The target was a DUF721 domain-containing protein from Flavobacteriales, possibly a single domain of it: MKRINETSSIKEVLNSFFNQKQINQGVVNSKIGIAWKKTAGNQLSKYTKDIYLKKNTLFIRVSNPMLKEEISYSKKKIIELINSELEKDIVEKIVLL
The starting binder was a nanobody, numbered here straight along its chain: QVQLVESGGGLVQAGGSLRLSCAASGSTSRILNRGWYRQAPGKQRELVAAILLDRIIIYADSVKGRFTLSRDNAKNTVYLQMNSLKPEDTAVYYCNVIGVGDYWGQGTQVTVSS

Predicted complex (target, then binder):
Amino acid sequence: MKRINETSSIKEVLNSFFNQKQINQGVVNSKIGIAWKKTAGNQLSKYTKDIYLKKNTLFIRVSNPMLKEEISYSKKKIIELINSELEKDIVEKIVLL
Amino acid sequence: QVQLVESGGGLVQAGGSLRLSCAASGSTSRILNRGWYRQAPGKQRELVAAILLDRIIIYADSVKGRFTLSRDNAKNTVYLQMNSLKPEDTAVYYCNVIGVGDYWGQGTQVTVSS
């Protein structure tokens, strides 16, 4: 069994499942930044001050008011692209800060 | 799964014009941003012009007023009209699309002779 070769390895796998929600939230938040850069590209990422997922709502802080307004017209498309990059339908809504 | 076809590069005298084209095919409904970058020998790749969110066109300061980015959404094609070309515009120009994935063309050489 490639994955489990010691008692501590088995315990680590079980703990991963039990704490997956907490660890997954940290991993998802790290992955959100990567997914945003891939989806939005370098130019939009440059104007993004902060981005994080809280439950199913993606919060995006944008430094340029004109870009903030234009993003508001593209929310549905951004949700679809971000979820596709995450390979999970986890983002349901975007809030622009 | 986006395929990019670039065309329009070449050799031109200073003051002349070229028009670059980049046609995208495949999963193009997922493209969010499209544009052109360039890289001169010994320099880092730099933005030339891009359409962000299918709505916002931005230009590098060095090309404003001389280059015009436009699009034909029915053909999934963006165009870069380059007027008043200068020797410093000499570079390999790359088409880039971003959405689900980050895709680059193979590049097209633009050479502006003095």
């Amino acid at each position: 069994m490639k994955r489990i070769n010691e008692t501590s390895s088995i315990k680590e796998v079980l703990n991963s499942f039990f704490n997956q929600k907490q660890i997954n939230q940290g991993v998802v938040n790290s992955k959100i930044g990567i997914a945003w850069k891939k989806t939005a590209g370098n130019q939009l990422s440059k104007y993004t001050k902060d981005i994080y997922l809280k439950k199913n709502t993606l919060f995006i802080r944008v430094s340029n008011p004109m870009l903030k307004e234009e993003i508001s017209y593209s929310k549905k498309k951004i949700i679809e692209l971000i979820n596709s990059e995450l390979e999970k339908d986890i983002v349901e809504k975007i809030v622009l800060l | 799964q986006v395929q990019l076809v670039e065309s329009g590069g070449g050799l031109v005298q200073a003051g002349g014009s070229l028009r670059l084209s980049c046609a995208a095919s495949g999963s193009t409904s997922r493209i969010l941003n499209r544009g052109w970058y360039r890289q001169a020998p010994g320099k880092q790749r730099e933005l030339v012009a891009a359409i962000l969110l299918d709505r916002i066109i931005i230009y590098a300061d060095s090309v404003k007023g001389r280059f015009t980015l436009s699009r034909d959404n029915a053909k999934n094609t963006v165009y870069l009209q380059m007027n008043s070309l200068k020797p410093e515009d000499t570079a390999v120009y790359y088409c880039n699309v971003i959405g689900v994935g980050d895709y680059w063309g193979q590049g097209t050489q633009v050479t502006v002779s003095s």
Every structure and binding outcome below was computed from predicted interfaces, and none has been measured.

The first candidate carried I56T, a swap in the binder's second binding loop, CDR2. With T56 in place, the target was predicted to be engaged worse than by the parent, here the starting binder. The swap traded a bulky, greasy side chain for a smaller one with a hydroxyl. Neither version was modelled in a pose that could be trusted, so no contact explained the result. The parent stayed as it was.

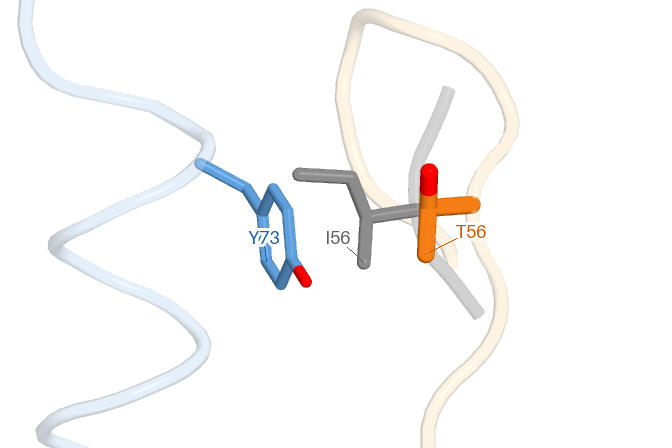
Close-up of I56T in the binder, with the old side chain in gray, the new one in orange and the target's Y73 in blue. Each close-up shows one of several predicted models, with close polar atoms joined by dashes; the text goes by what most predictions agree on, which may be fewer bonds.

The next candidate carried R30E, in the first binding loop, CDR1. Carrying E30, the binder was expected to attach to the target less firmly. The swap reversed the charge at this position, from positive to negative. That can matter a great deal beside a charged partner, but the model placed neither side chain reliably, so the partner remained unknown. R30 was kept.

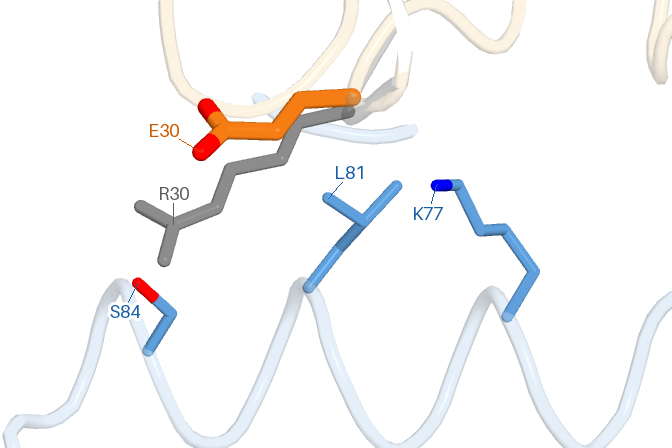
Close-up of R30E in the binder, with the target's K77, L81 and S84.

Two swaps then came together, N33D/G101D, one in CDR1 and one in the third loop, CDR3. The predicted outcome for binding was a decline. Each swap added a negative charge: D33 replaced a neutral polar side chain, and D101 replaced no side chain at all. With no dependable pose before or after, the loss could not be assigned to either one. The parent was unchanged.

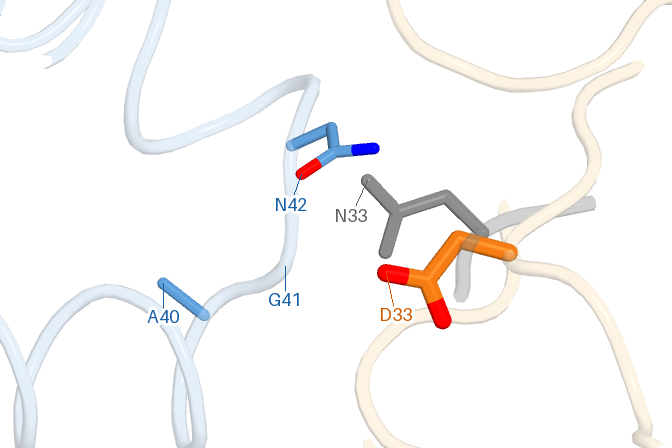
Close-up of N33D in the binder, with the target's A40, G41 and N42.

I56R/I98Q came next, in CDR2 and CDR3. The target was predicted to be engaged less well than by the parent. Both swaps replaced a greasy isoleucine with a longer polar side chain, charged in the case of R56. Such side chains need polar partners to repay the water they give up on binding, but the modelled interface was too uncertain to show whether any were present. Both isoleucines stayed.

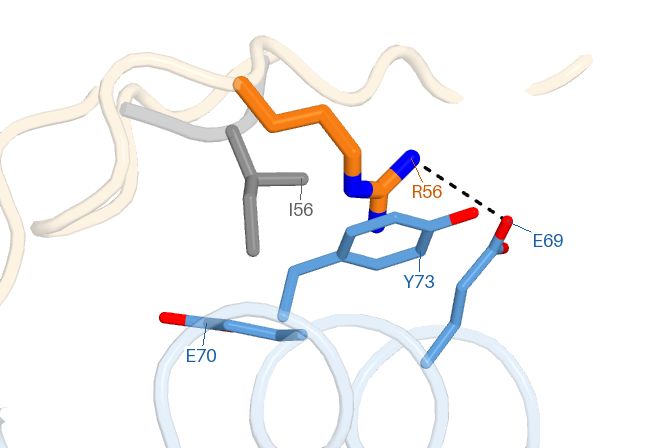
Close-up of I56R in the binder, with the target's E69, E70 and Y73.

The following candidate paired L53V in CDR2 with G101R in CDR3. The binder was expected to hold the target less firmly with both in place. V53 kept the greasy character of L53 but was shorter, while R101 brought bulk and positive charge to a position that had been bare. The two changes were very different in kind, and without a settled pose their effects could not be separated. Neither was carried forward.

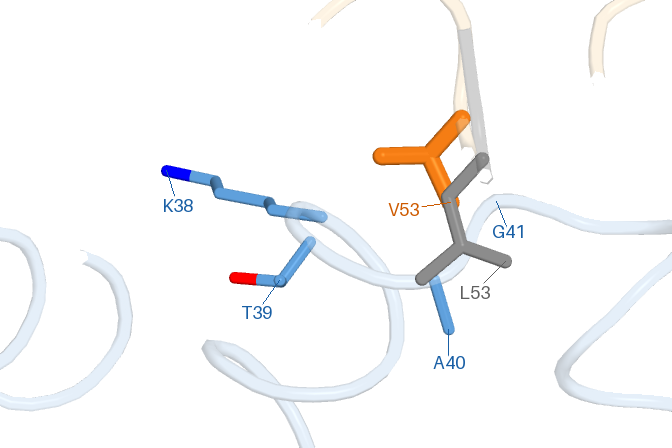
Close-up of L53V in the binder, with the target's K38, T39, A40 and G41.

Position 53 changed again in L53F/V100T, this time alongside a CDR3 swap. For binding, the computed outcome was a decline. F53 was larger than leucine, flat and aromatic; T100 was close to valine in size but more polar. The contacts gave no reason for the loss, since none could be placed with confidence in either version. L53 and V100 remained.

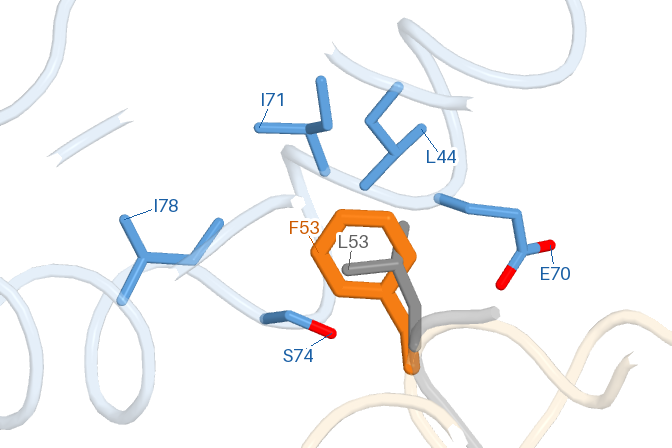
Close-up of L53F in the binder, with the target's L44, E70, I71, S74 and I78.

I31L/G101W joined a subtle change in CDR1 to a drastic one in CDR3. The model expected the target to be engaged worse than by the parent. L31 only rearranged the branching of a greasy side chain, whereas W101 put the largest natural side chain where glycine had none. It would be tempting to blame the tryptophan, but nothing isolated it, and the pose remained unclear. The parent stood.

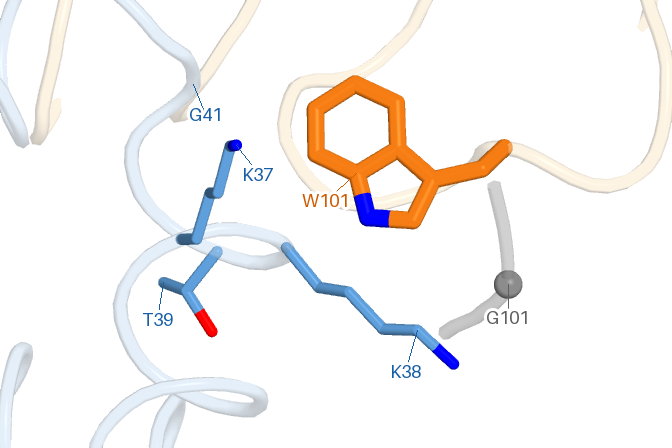
Close-up of G101W in the binder, with the target's K37, K38, T39 and G41.

The next candidate combined I31M in CDR1 with I58N in CDR2. With these swaps the binder was predicted to attach less firmly. M31 was still greasy, though longer and more flexible; N58 was polar where isoleucine had not been. Again, no reliable contacts existed to connect either change with the result. Both original residues were retained.

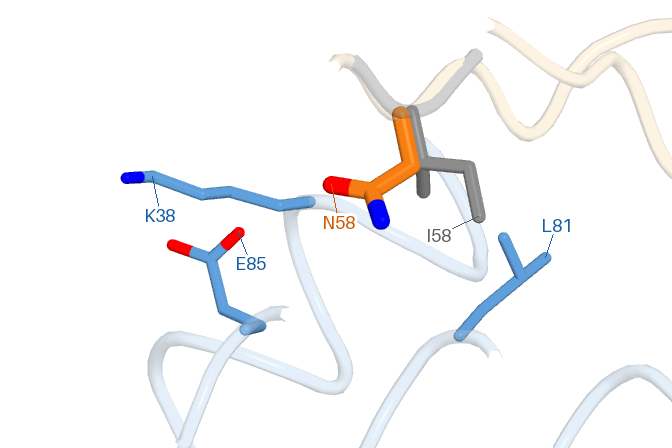
Close-up of I58N in the binder, with the target's K38, L81 and E85.

R30M/I98T then altered CDR1 and CDR3 together. The predicted outcome for binding was an improvement. The binder now settled into a confident modelled pose: M30 lay against the target's L81, while T98 used its side chain to hydrogen bond to the backbone of T39 and also rested against G41. A greasy side chain beside L81 and a small polar one beside exposed backbone plausibly suited their surroundings, though the pair was never split. Both swaps were carried forward, making this the new parent.

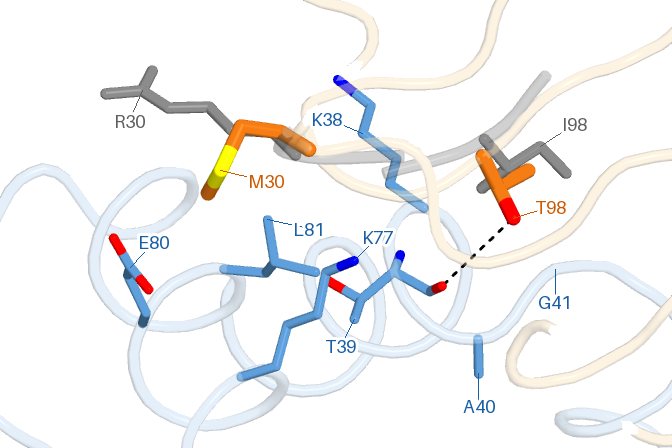
Close-up of I98T and R30M in the binder, with the target's K38, T39, A40, G41, K77, E80 and L81.

From that parent came S29Y/T98V, in CDR1 and CDR3. The target was predicted to be engaged far worse. In the parent, S29 made a hydrogen bond to K77 through its own backbone, and T98 held the backbone of T39. The trusted pose disappeared, and both contacts with it. Valine is nearly the size of threonine but has no hydroxyl, so the lost side-chain bond probably contributed; Y29, however, changed at the same time. The parent kept S29 and T98.

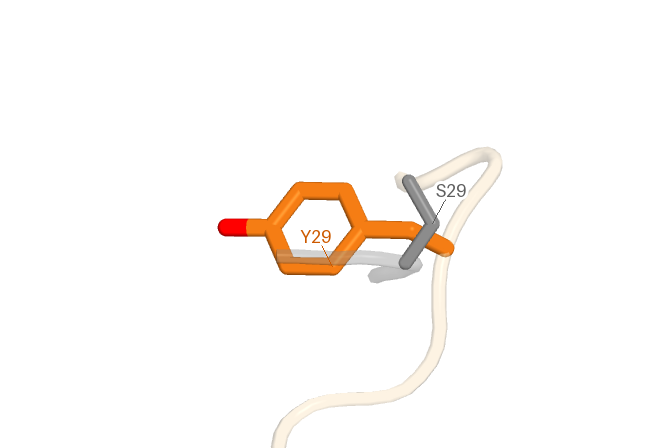
Close-up of S29Y in the binder, laid onto the earlier design's pose, with no target residue close enough to be drawn.

Next was S29Q/L52F, in CDR1 and CDR2. The binder was expected to attach to the target much less firmly. S29 again began with its backbone bond to K77, and L52 began against the target's Q43. Neither contact survived in a pose worth trusting. Both new side chains were larger than the old, so crowding was a possible cause, but the model did not show it directly. Neither swap was kept.

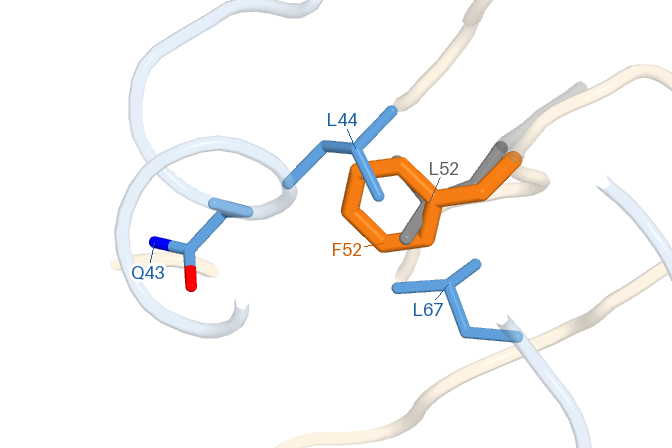
Close-up of L52F in the binder, with the target's Q43, L44 and L67.

I56T returned, now as a single swap on the improved parent. The computed outcome for binding was a steep decline. This time the starting contacts were visible: I56 rested on the target's L67 and E70. With T56, the confident pose was gone. The smaller side chain offered less greasy surface to L67, which may have mattered in this setting. I56 stayed in the parent.

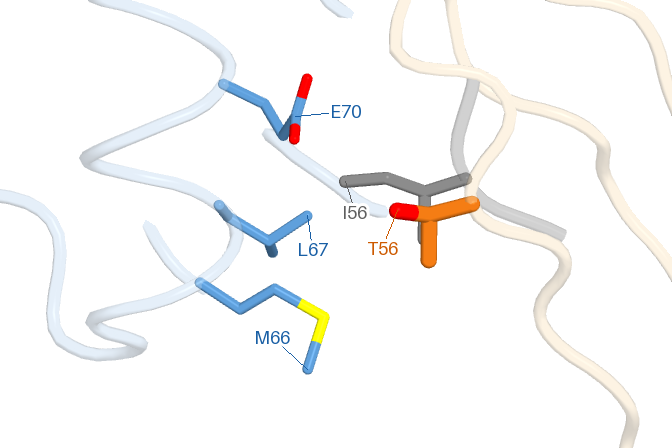
Close-up of I56T in the binder, laid onto the earlier design's pose, with the target's M66, L67 and E70.

L32H/R55V changed CDR1 and CDR2 at once. The model predicted that the target would be engaged far worse than by the parent. L32 had lain against T39, K77 and L81. R55 had been busier still, with a salt bridge to E70, side-chain hydrogen bonds to E70's backbone and to S74, and packing on E70. All of this vanished with the pose. Valine has no charge to pair with E70, a likely part of the loss, but H32 could have contributed too. The parent was retained.

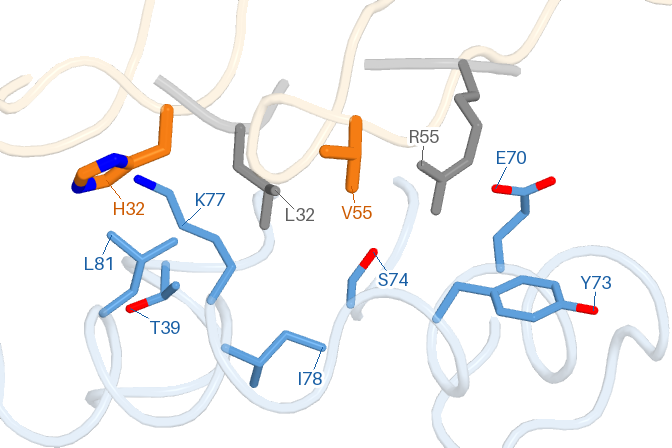
Close-up of L32H and R55V in the binder, with the target's T39, E70, Y73, S74, K77, I78 and L81.

R55 was altered again in R55G/G99Y, the second swap being in CDR3. Binding was expected to be much less firm. G55 gave up the arginine side chain and its links to E70 and S74. G99 had joined the target's K38 by a hydrogen bond between the two backbones, and no such bond could be placed once Y99 was present. Losing the charged partner of E70 was again a plausible factor, but the pairing left the shares unknown. Both swaps were dropped.

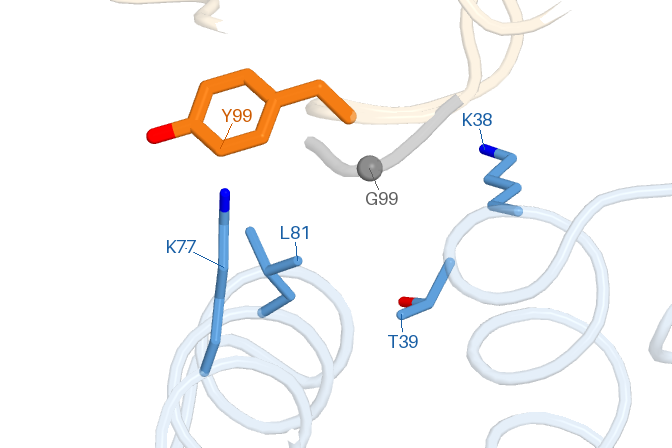
Close-up of G99Y in the binder, laid onto the earlier design's pose, with the target's K38, T39, K77 and L81.

A single CDR2 swap followed, D54I. The predicted outcome for binding was an improvement. D54 had made no lasting contact, whereas I54 packed on E70 and Y73 and formed a backbone hydrogen bond to E70. Nearby, L52 gained packing on Y47 and L67, and R55 gained a backbone bond to E70; N33 lost its side-chain bond to the backbone of T39. Removing a negative charge beside the acidic E70 probably helped. I54 joined M30 and T98 in the new parent.

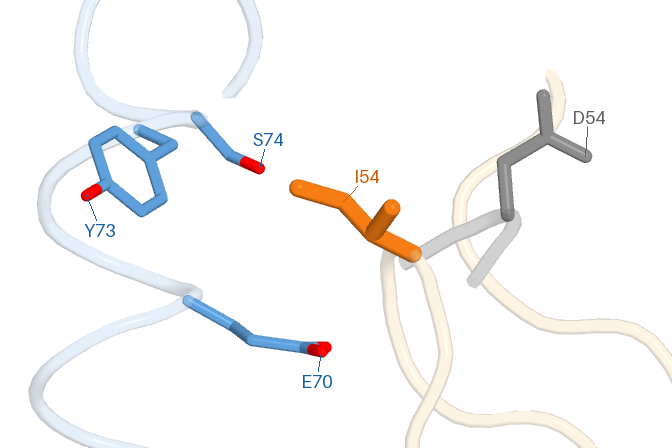
Close-up of D54I in the binder, with the target's E70, Y73 and S74.

L32I was a quiet swap in CDR1, between two greasy side chains of the same size. Even so, the target was predicted to be engaged worse than by the parent. L32 had rested on T39 and L81; I32 touched both and added K77. The contacts therefore did not explain the decline, and counting neighbors alone would have suggested the opposite. L32 was kept.

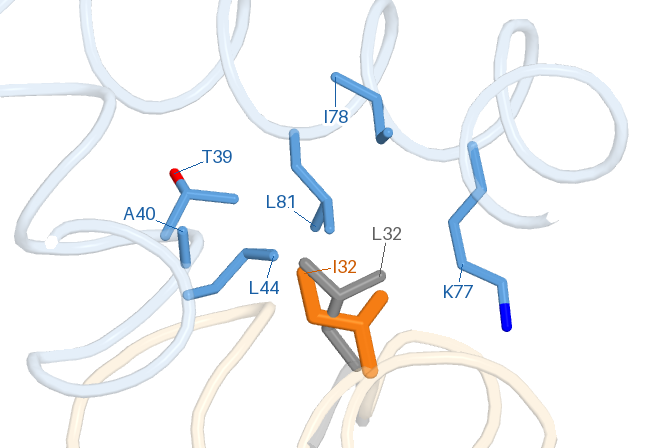
Close-up of L32I in the binder, with the target's T39, A40, L44, K77, I78 and L81.

I56T/D102P brought threonine back to position 56, now with I54 beside it and a CDR3 swap alongside. Carrying both, the binder was expected to attach far more firmly. I56 had packed on M66, L67 and E70. T56 gave up M66 but kept L67, and it bonded to E70 through both its backbone and its side chain. P102 came only marginally near K38, where D102 had made no lasting contact, and L32 lost T39. The hydroxyl of T56 may have suited E70, but T56 alone had fared worse in earlier parents, so the gain belonged to the combination. Both swaps were carried forward.

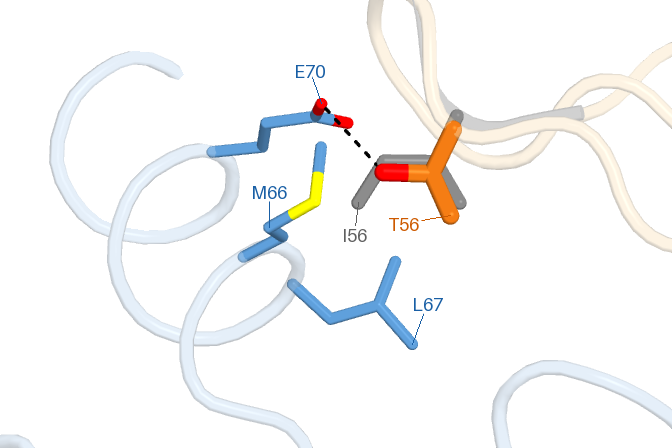
Close-up of I56T in the binder, with the target's M66, L67 and E70.

S29K/L32K placed two lysines in CDR1. The computed outcome for binding was a large decline. S29's backbone bond to K77 was lost, and K29 found no steady partner. L32 left K77 and L81, while K32 formed a salt bridge with the target's E85. The binder shifted: L53 gained L67 and I78, and I54 gained K77, but M30 lost K77 and E80, and I31 lost its backbone bond to K77. Extra positive charge near K77 was probably unwelcome. The parent was unchanged.

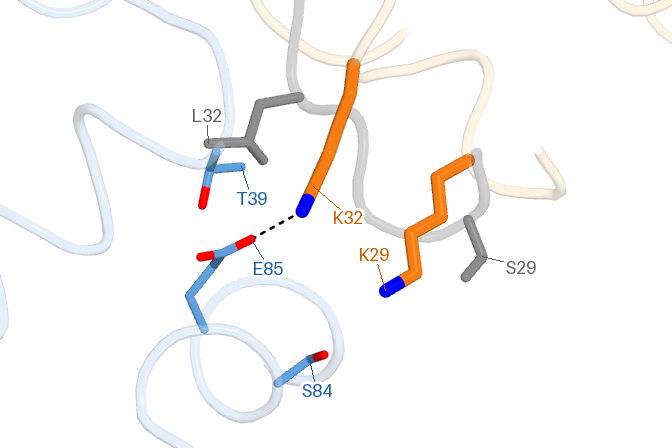
Close-up of L32K and S29K in the binder, with the old binder laid onto the new pose and the target's T39, S84 and E85.

I54G/T56I undid the threonine and stripped position 54 bare. The target was predicted to be engaged worse than by the parent. G54 lost the packing on E70 and Y73 and the backbone bond to E70. I56 recovered M66 and kept L67 and E70 as packing partners, but lost both hydrogen bonds to E70. L32 gained I78 and R55 packed on E70, while L52 lost Y47 and R55 lost its backbone bond. Glycine has no side chain to cover Y73, a likely cost, though the swaps were not separated. I54 and T56 stayed.

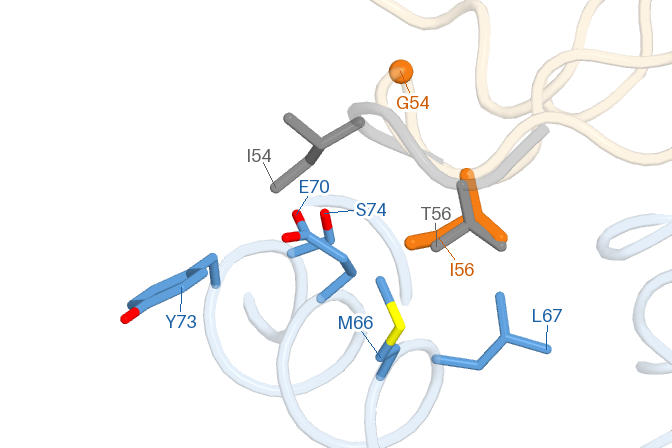
Close-up of T56I and I54G in the binder, with the target's M66, L67, E70, Y73 and S74.

The best design overall was therefore the parent carrying R30M/D54I/I56T/I98T/D102P, predicted to bind far better than the starting binder: QVQLVESGGGLVQAGGSLRLSCAASGSTSMILNRGWYRQAPGKQRELVAAILLIRTIIYADSVKGRFTLSRDNAKNTVYLQMNSLKPEDTAVYYCNVTGVGPYWGQGTQVTVSS

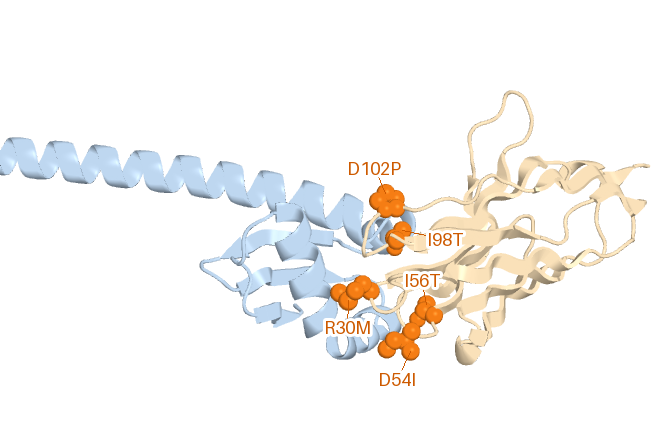
The whole final complex, with the target in pale blue, the binder in pale orange and the side chains that differ from the start as orange spheres.

Taken together, the predictions favored a binder that laid greasy side chains over this helical surface and met its polar edges with a few well-placed hydrogen bonds. CDR2 carried much of the interface. L52 lay on Y47 and L67, L53 on L44, E70 and I71, and I58 on Q43 and Y47. Position 54 favored a greasy side chain over aspartate, the clearest lesson because that swap was tested alone. Position 56 depended on its setting: threonine did well only with I54 and P102 present.

In CDR1, the predictions favored leucine at 32, since isoleucine alone was worse and histidine and lysine fared badly in pairs. Methionine at 30 covered K77, E80 and L81, while glutamate there was worse than the original arginine. S29 was best left small, though each larger replacement came with another swap. In CDR3, T98 suited the backbone of T39, and G99 met that same backbone with its own.

What the predictions advised against was negative charge near E70, added positive charge near K77, and bulk where small residues let backbones meet. The roles of R55, T98 and P102 were less certain, because none was tested alone.